A phenylalanine at the end of a helix, flanked by a tryptophan and a glycine, marks the binding site on this target, a PAS fold-4 domain-containing protein from an unclassified Variovorax. The binder is a nanobody.

Target sequence, possibly one domain of the protein: MLAYWDSSLLCRFANRAYERWFGVKGSSLFDTSIQDLLGPELFAANEPFIRAALRGVPQEFERLVPHPDGTLRPSLARYLPHVVNGKVLGFVVEVTEVTSLHEEREQLRRRVEDLERQNASLSRSQEALRLALAAMGSP

Starting nanobody: QVQLVESGGGLVQPRGSLRLSCAASGFSFKFYYMSWYRQAPGKEREMVSTINGDGDETNYSDSVKGRFTISRDNAKNTVYLHMNSLKPEDTAVYYCNARNMFGNPWGQGTQVTVSS

Predicted complex (target, then binder):
């Protein structure tokens, strides 16, 4: 999903996949301001990433996106500055669904937690055995 | 502040018709998918119909296809559900829902009761 926003935050291009997230298929986002698209509350939440992109700094972040079917989809958003002769003319927004990567990270996090618990339990058992053997060796 | 207010529910005879309305405020209505859901007593909430921001793509659950029609008026920030050929099994609280990548607000619902 791809869109281009100029330095005045007006949409100059959006492909059909991007527009579908806003339910617009028979009309274009062309010349729509990002402030109007998001509304004030959501614009404020996205403003740090937008300002960084307009300063020429690439942005990459994850978000949960409601899908038209009513489910929430983990997604990776990238803001890629368009720089010509040191001047930022706008930025590209790329959004990719990352459901399998998100699931893999959650599984790994849980596995790390499980292993940490197992290691702590094993360490306690080893210490208990050490103390028992020392007590048996004592006259 | 985001607000969705349903209206048009009531008591209707089998094979009768009703039109539900949902008035929206506090968000950029034309950039949201609008949906109707319903919940009958003792059942889970289920999708009834959805319509995209432009109003040119609609979807219906199998239980209502051919009987219900969703539409929207972006100038009035309102979505409608025209319900025809109503059956007792259509009895439920009907909820208005809006969603896009940034939000998923719900209305408080309107009761539809179909009885002979």
């Amino acid at each position: 999903m791809l869109a281009y926003w100029d330095s005045s935050l007006l949409c100059r291009f959006a492909n059909r996949a991007y527009e579908r997230w806003f339910g617009v298929k028979g009309s274009s986002l062309f010349d729509t301001s990002i402030q109007d698209l998001l509304g004030p509350e959501l614009f404020a939440a996205n403003e740090p990433f937008i300002r960084a992109a307009l300063r020429g700094v690439p942005q990459e972040f994850e978000r949960l996106v409601p899908h038209p079917d009513g489910t929430l989809r983990p997604s990776l958003a990238r803001y890629l500055p368009h720089v010509v002769n040191g001047k930022v003319l706008g930025f590209v927004v790329e959004v990719t669904e990352v459901t399998s990567l998100h699931e893999e990270r959650e599984q790994l996090r849980r596995r790390v937690e499980d292993l940490e618990r197992q290691n702590a339990s094993l360490s306690r058992s080893q210490e208990a055995l050490r103390l028992a053997l020392a007590a048996m060796g004592s006259p | 502040q985001v607000q969705l207010v349903e209206s048009g529910g009531g008591l209707v005879q089998p094979r009768g018709s009703l039109r539900l309305s949902c008035a929206a405020s506090g968000f950029s209505f034309k950039f949201y998918y609008m949906s109707w859901y319903r919940q009958a007593p003792g059942k889970e909430r289920e999708m009834v119909s959805t319509i995209n921001g432009d109003g040119d793509e609609t979807n219906y659950s199998d239980s209502v296809k051919g009987r219900f029609t969703i539409s929207r008026d972006n100038a009035k920030n309102t979505v409608y559900l025209h319900m025809n050929s109503l059956k007792p099994e259509d009895t439920a609280v009907y909820y208005c829902n809006a969603r896009n990548m940034f939000g998923n607000p719900w209305g408080q619902g309107t009761q539809v009761t179909v009885s002979s």

Numbering is sequential along each chain and follows no antibody scheme. Nothing here comes from experiment: structures and binding effects alike are computed predictions.

That phenylalanine is the target's F22. At the start, the nanobody meets it with F31 from its first binding loop, CDR1, and with M101 and F102 from CDR3, while CDR2 hydrogen-bonds to the target's G23 to S27 loop. Each mutant is built on the best design so far and compared with it.

What happens when Y32R in CDR1 is paired with G53T in CDR2? The mutant is predicted to bind far worse, and both changes are dropped. Originally Y32 grazes the target's F22 and L42, and G53 shares a backbone hydrogen bond with the target's G23. The mutant cannot be placed reliably. A charge near hydrophobic residues or a branched side chain near the target backbone could be responsible.

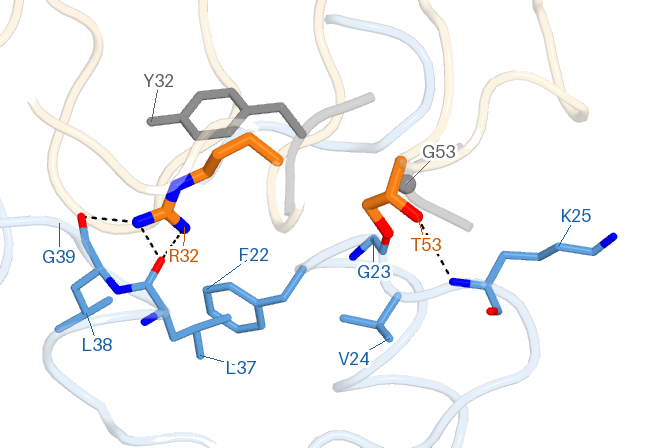
Y32R and G53T near the target's F22, G23 and L37, with old side chains in gray, new ones in orange and target residues in blue. Each close-up shows one of several predicted models, with close polar atoms joined by dashes; a bond that most other predictions lack is treated as absent in the text.

How does R99Q in CDR3 fare? It is a poorer predicted binder, so the starting design stays. The arginine hydrogen-bonds to the backbone of the target's H67 and P68 and lies against G70. The shorter glutamine may cover this loop less well, though the mutant's position is too uncertain to tell.

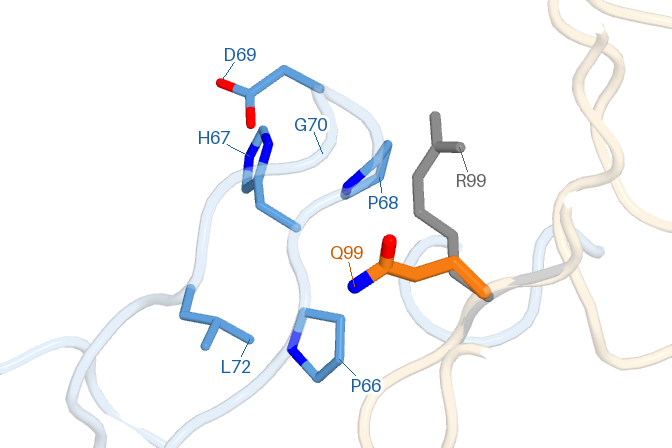
R99Q overlaid on the earlier pose, beside the target's H67, P68 and G70.

What does G103Q in CDR3 do? It is predicted to boost binding and is carried forward. The glycine only brushes the target's P66, whereas glutamine rests against the target's L42, plausibly extending the covered surface. Other contacts shift too. Among them, binder S28 gains a hydrogen bond to the target's G39 backbone and binder D56 a salt bridge to the target's K25, while binder R99 loses its bond to the target's H67.

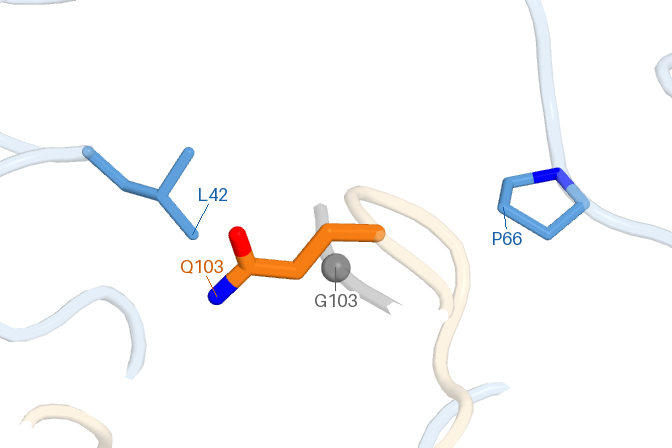
G103Q with the target's L42 and P66.

Does F102S, also in CDR3, help or hurt? This mutant is far inferior by the score and is discarded. The phenylalanine nestles among the target's F22, L38, L42 and R63. With serine, no dependable binding arrangement emerges, probably because a small polar group cannot fill this largely hydrophobic patch.

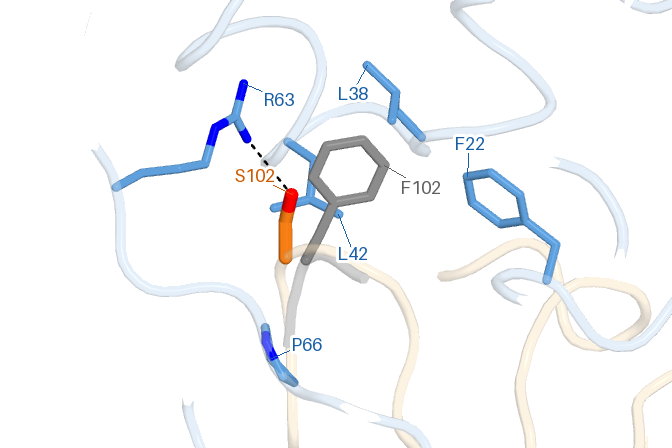
F102S among the target's F22, L38, L42 and R63.

What follows from N100S in CDR3? The change is predicted to diminish binding, so asparagine stays. N100 lies against the target's F22, while serine only skims W21, F22 and P66. The shorter side chain seems to lack the reach for close packing.

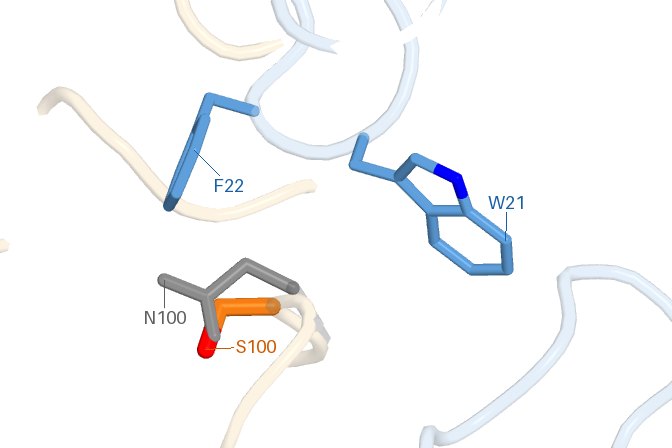
N100S beside the target's W21 and F22.

How do the CDR3 changes R99L and F102Y perform together? They give a better predicted binder, which becomes the best design so far. Leucine keeps the arginine's contacts with the target's P66 and P68, and tyrosine keeps the phenylalanine's with the target's F22, L38, L42 and R63. A nonpolar leucine may suit proline rings, but the unchanged contacts do not explain the gain, and neither change can be credited alone.

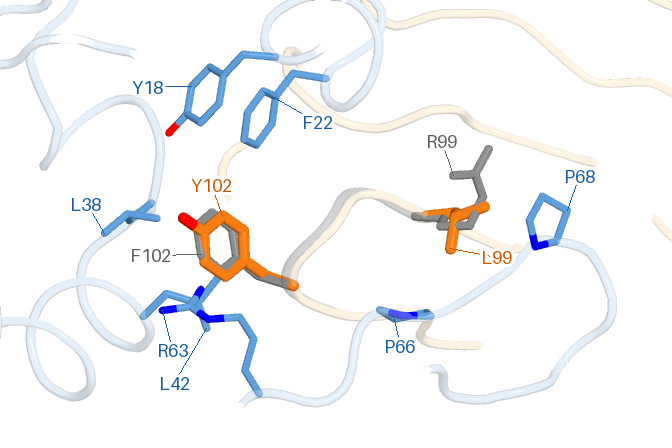
R99L and F102Y with the target's F22, L38, L42, R63, P66 and P68.

What comes of combining E57Q in CDR2 with N104D in CDR3? The pair is predicted to diminish binding sharply and is not kept. Beforehand, E57 is in slight contact with the target's K25, and N104 sits against the target's P66. Afterward, the complex has no trustworthy geometry. Removing a negative charge near a lysine could hurt, as could adding one beside a proline.

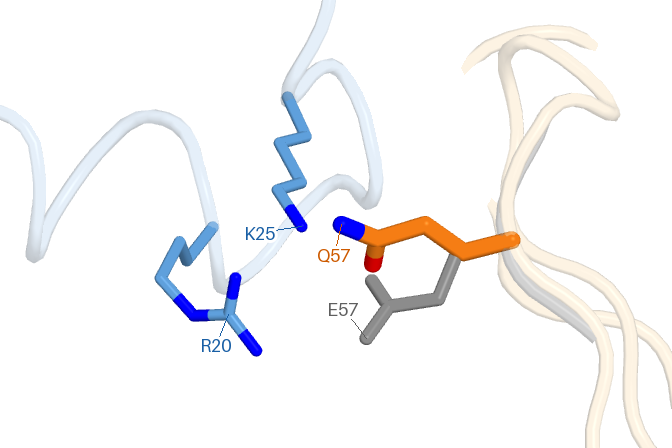
E57Q overlaid on the earlier pose, near the target's R20 and K25.

What is the effect of Y102Q in CDR3? The mutant is a much poorer predicted binder, and tyrosine stays. Its ring contacts the target's F22, L38, L42 and R63, whereas the glutamine version finds no convincing placement. Together with the serine result, this suggests that the patch needs a broad, mostly nonpolar ring.

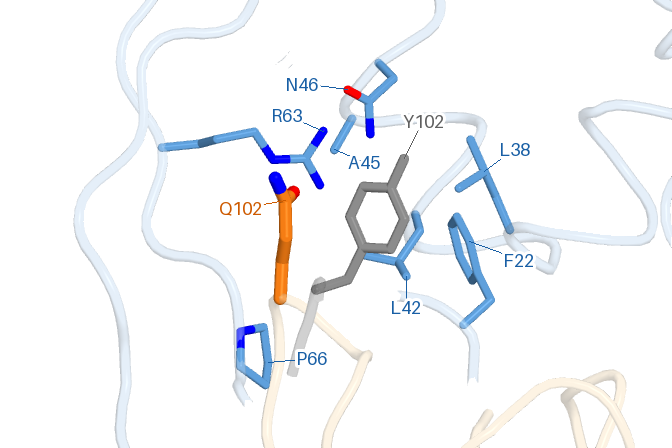
Y102Q among the target's F22, L38, L42 and R63.

How does S28M in CDR1 compare? It is inferior by the score and is set aside. The binder's serine hydrogen-bonds to the backbone of the target's D36 and G39. Methionine has no hydroxyl and simply leans on D36, which apparently does not repay the lost bonds.

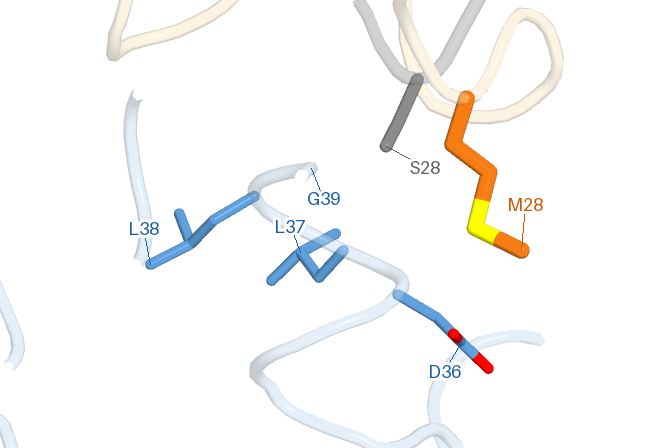
S28M beside the target's D36 and G39.

Where does F31L in CDR1 leave the design? It is predicted to bind much worse, so phenylalanine is retained. F31 spans the target's F22, V24, L29, T32, D36 and L37, and leucine no longer reaches T32 or D36. Hydrogen bonds from binder Q1 to target E41 and from binder S28 to target G39 also vanish, although binder Y102 gains one to target Y18. Hydrophobic character alone seems insufficient without the ring's breadth.

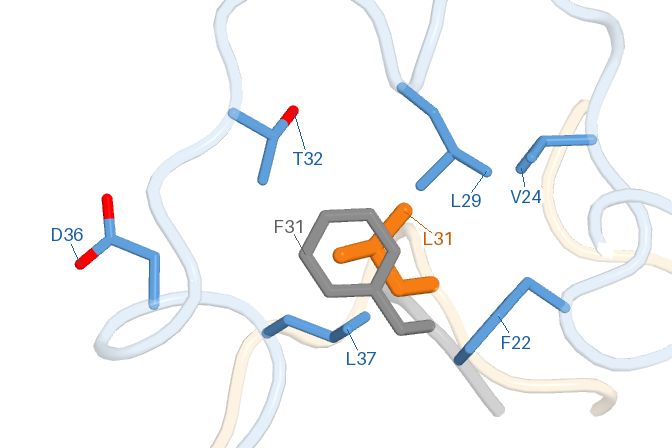
F31L with the target's F22, V24, L29, T32, D36 and L37.

What about S28F in CDR1? The result is a poorer predicted binder, and serine stays. The ring rests on the target's D36 in place of the serine's hydrogen bonds, and binder Q1 loses its bond to the target's E41. As with methionine, bulk appears a poor substitute for a small hydrogen-bonding group.

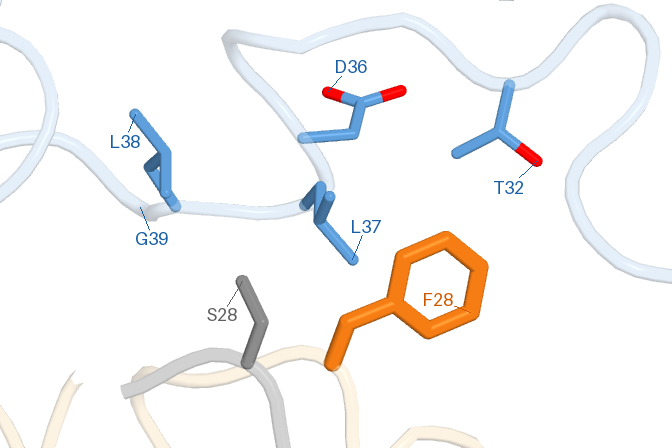
S28F near the target's T32, D36 and G39.

What does G53S in CDR2 bring? This mutant is superior by the score and becomes the best design so far. Serine preserves the backbone hydrogen bond with the target's G23, fits against that residue and adds a bond to the backbone of the target's F22. Binder D56 and M101 gain bonds to the target backbone at G26 and W21 respectively, while binder D54 loses its bond with target G23, and both binder F31 and D54 come away from target V24. A small hydroxyl plausibly suits this accessible backbone.

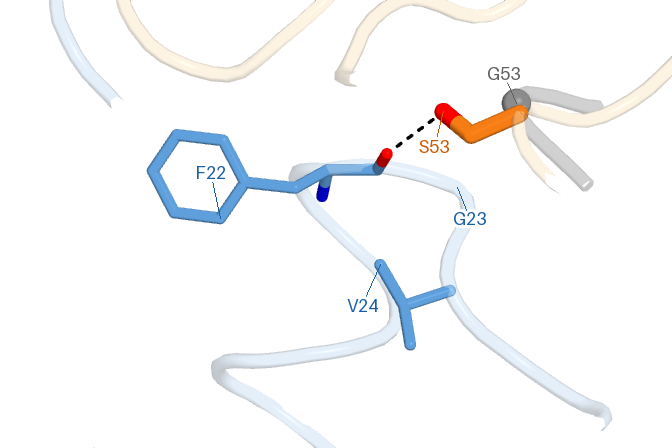
G53S beside the target's F22, G23 and V24.

How does the design respond to D54N in CDR2 with L99H in CDR3? It is predicted to bind far worse, and neither change is kept. D54 hydrogen-bonds to the backbone of the target's K25, G26 and S27 and to the S27 side chain, but asparagine merely grazes G23. Backbone NH groups often cradle a carboxylate, which may explain the difference. Meanwhile, histidine retains only P68 of the target's P66 to P68 stretch that leucine covers, so either change could contribute.

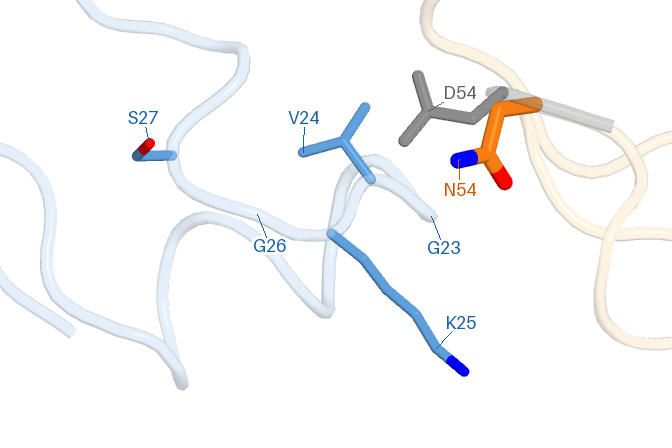
D54N along the target's loop from G23 to S27.

What results from K30L and Y32L, both in CDR1? By the score the mutant is far inferior, and it is dropped. K30 has no lasting contact with the target, Y32 only lightly meets the target's F22 and L42, and the mutant's placement is uncertain, so contacts explain little. Both mutants that replace Y32 fare badly, hinting that it supports the loop's shape, but neither isolates it.

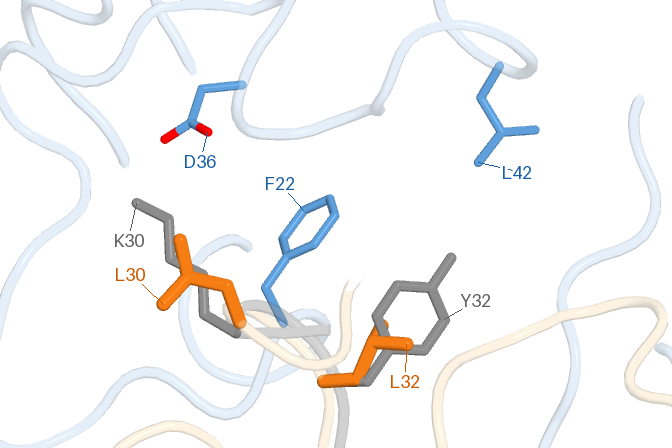
K30L and Y32L overlaid on the earlier pose, near the target's F22, D36 and L42.

How do S28W in CDR1 and S53H in CDR2 work out together? They are predicted to diminish binding greatly, so both serines remain. Binder S28 bonds to the target backbone at D36, and binder S53 does so at F22 and G23. With the rings in their place, no reliable complex is found. Crowding at either position is a reasonable guess.

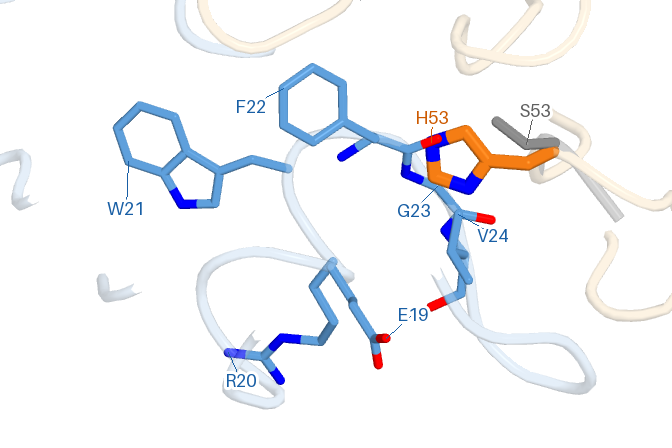
S53H overlaid on the earlier pose, beside the target's R20, F22 and G23.

Does S28K in CDR1 help or hurt? It is predicted to bind worse and is left behind. Lysine lies along the target's D36 and G39, losing the serine's hydrogen bond without forming a salt bridge to the aspartate. This again points to a preference for a short partner for the backbone.

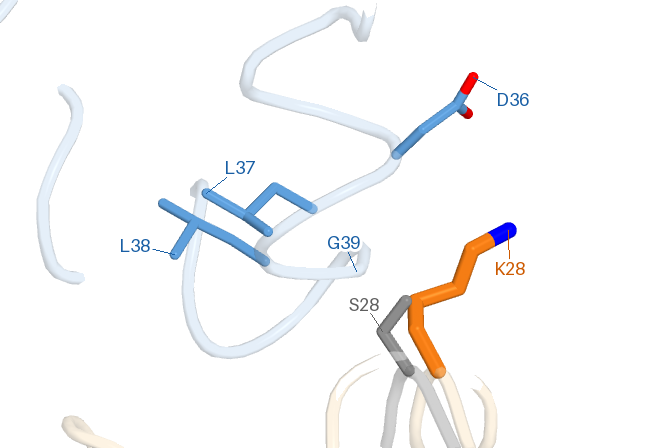
S28K next to the target's D36 and G39.

What happens with Y33W in CDR1 plus L99V in CDR3? The mutant is about level by the score, and the best design so far stands. Tryptophan keeps the tyrosine's hydrogen bond to the target's R20 backbone and its contact with G23, adding packing against R20 and P68. Valine holds the target's P66 and P68 but gives up H67, and binder F31 loses contact with the target's F22. Gains and losses may cancel, or both changes may matter little.

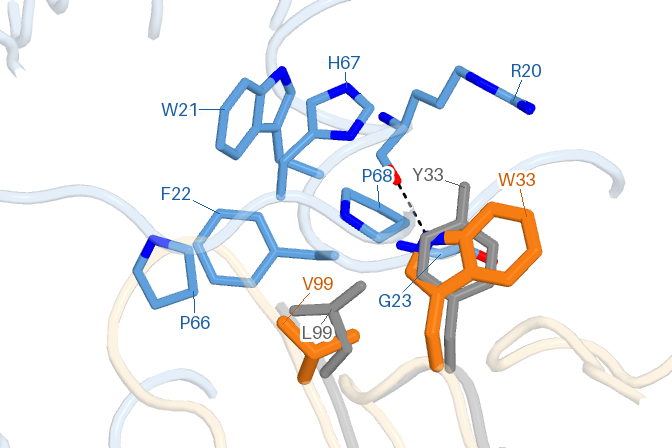
Y33W and L99V with the target's R20, G23, P66, H67 and P68.

The best design overall carries G53S, R99L, F102Y and G103Q. It is predicted to bind far better than the starting nanobody, and its interface is modelled with confidence.

Final nanobody: QVQLVESGGGLVQPRGSLRLSCAASGFSFKFYYMSWYRQAPGKEREMVSTINSDGDETNYSDSVKGRFTISRDNAKNTVYLHMNSLKPEDTAVYYCNALNMYQNPWGQGTQVTVSS

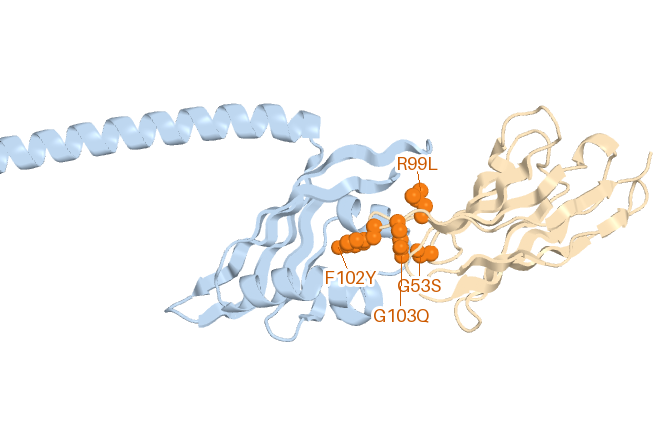
The whole final complex, with the target in pale blue, the binder in pale orange and the side chains that differ from the start as orange spheres.

Against this target, the predictions favor aromatic rings around its F22. On the binder, F31 covers the surface toward the target's L29 and L37, and tyrosine or phenylalanine at 102 fills the patch by the target's L38 and L42. Binder N100 and M101 add packing at F22, though M101 is never varied, and glutamine is preferred to glycine at 103. Leucine at 99 appears to suit the target's P66 to P68 loop, with valine tolerated alongside Y33W.

The predictions also favor short polar side chains that hydrogen-bond to the target's backbone: serine at binder positions 28 and 53, and probably aspartate at 54. They argue against long or bulky residues at 28, leucine at 31, serine at 100 and polar residues without a ring at 102. Replacing binder K30, Y32, D54, E57 or N104, or putting threonine or histidine at 53 or histidine at 99, also looks risky, although that evidence comes only from paired changes.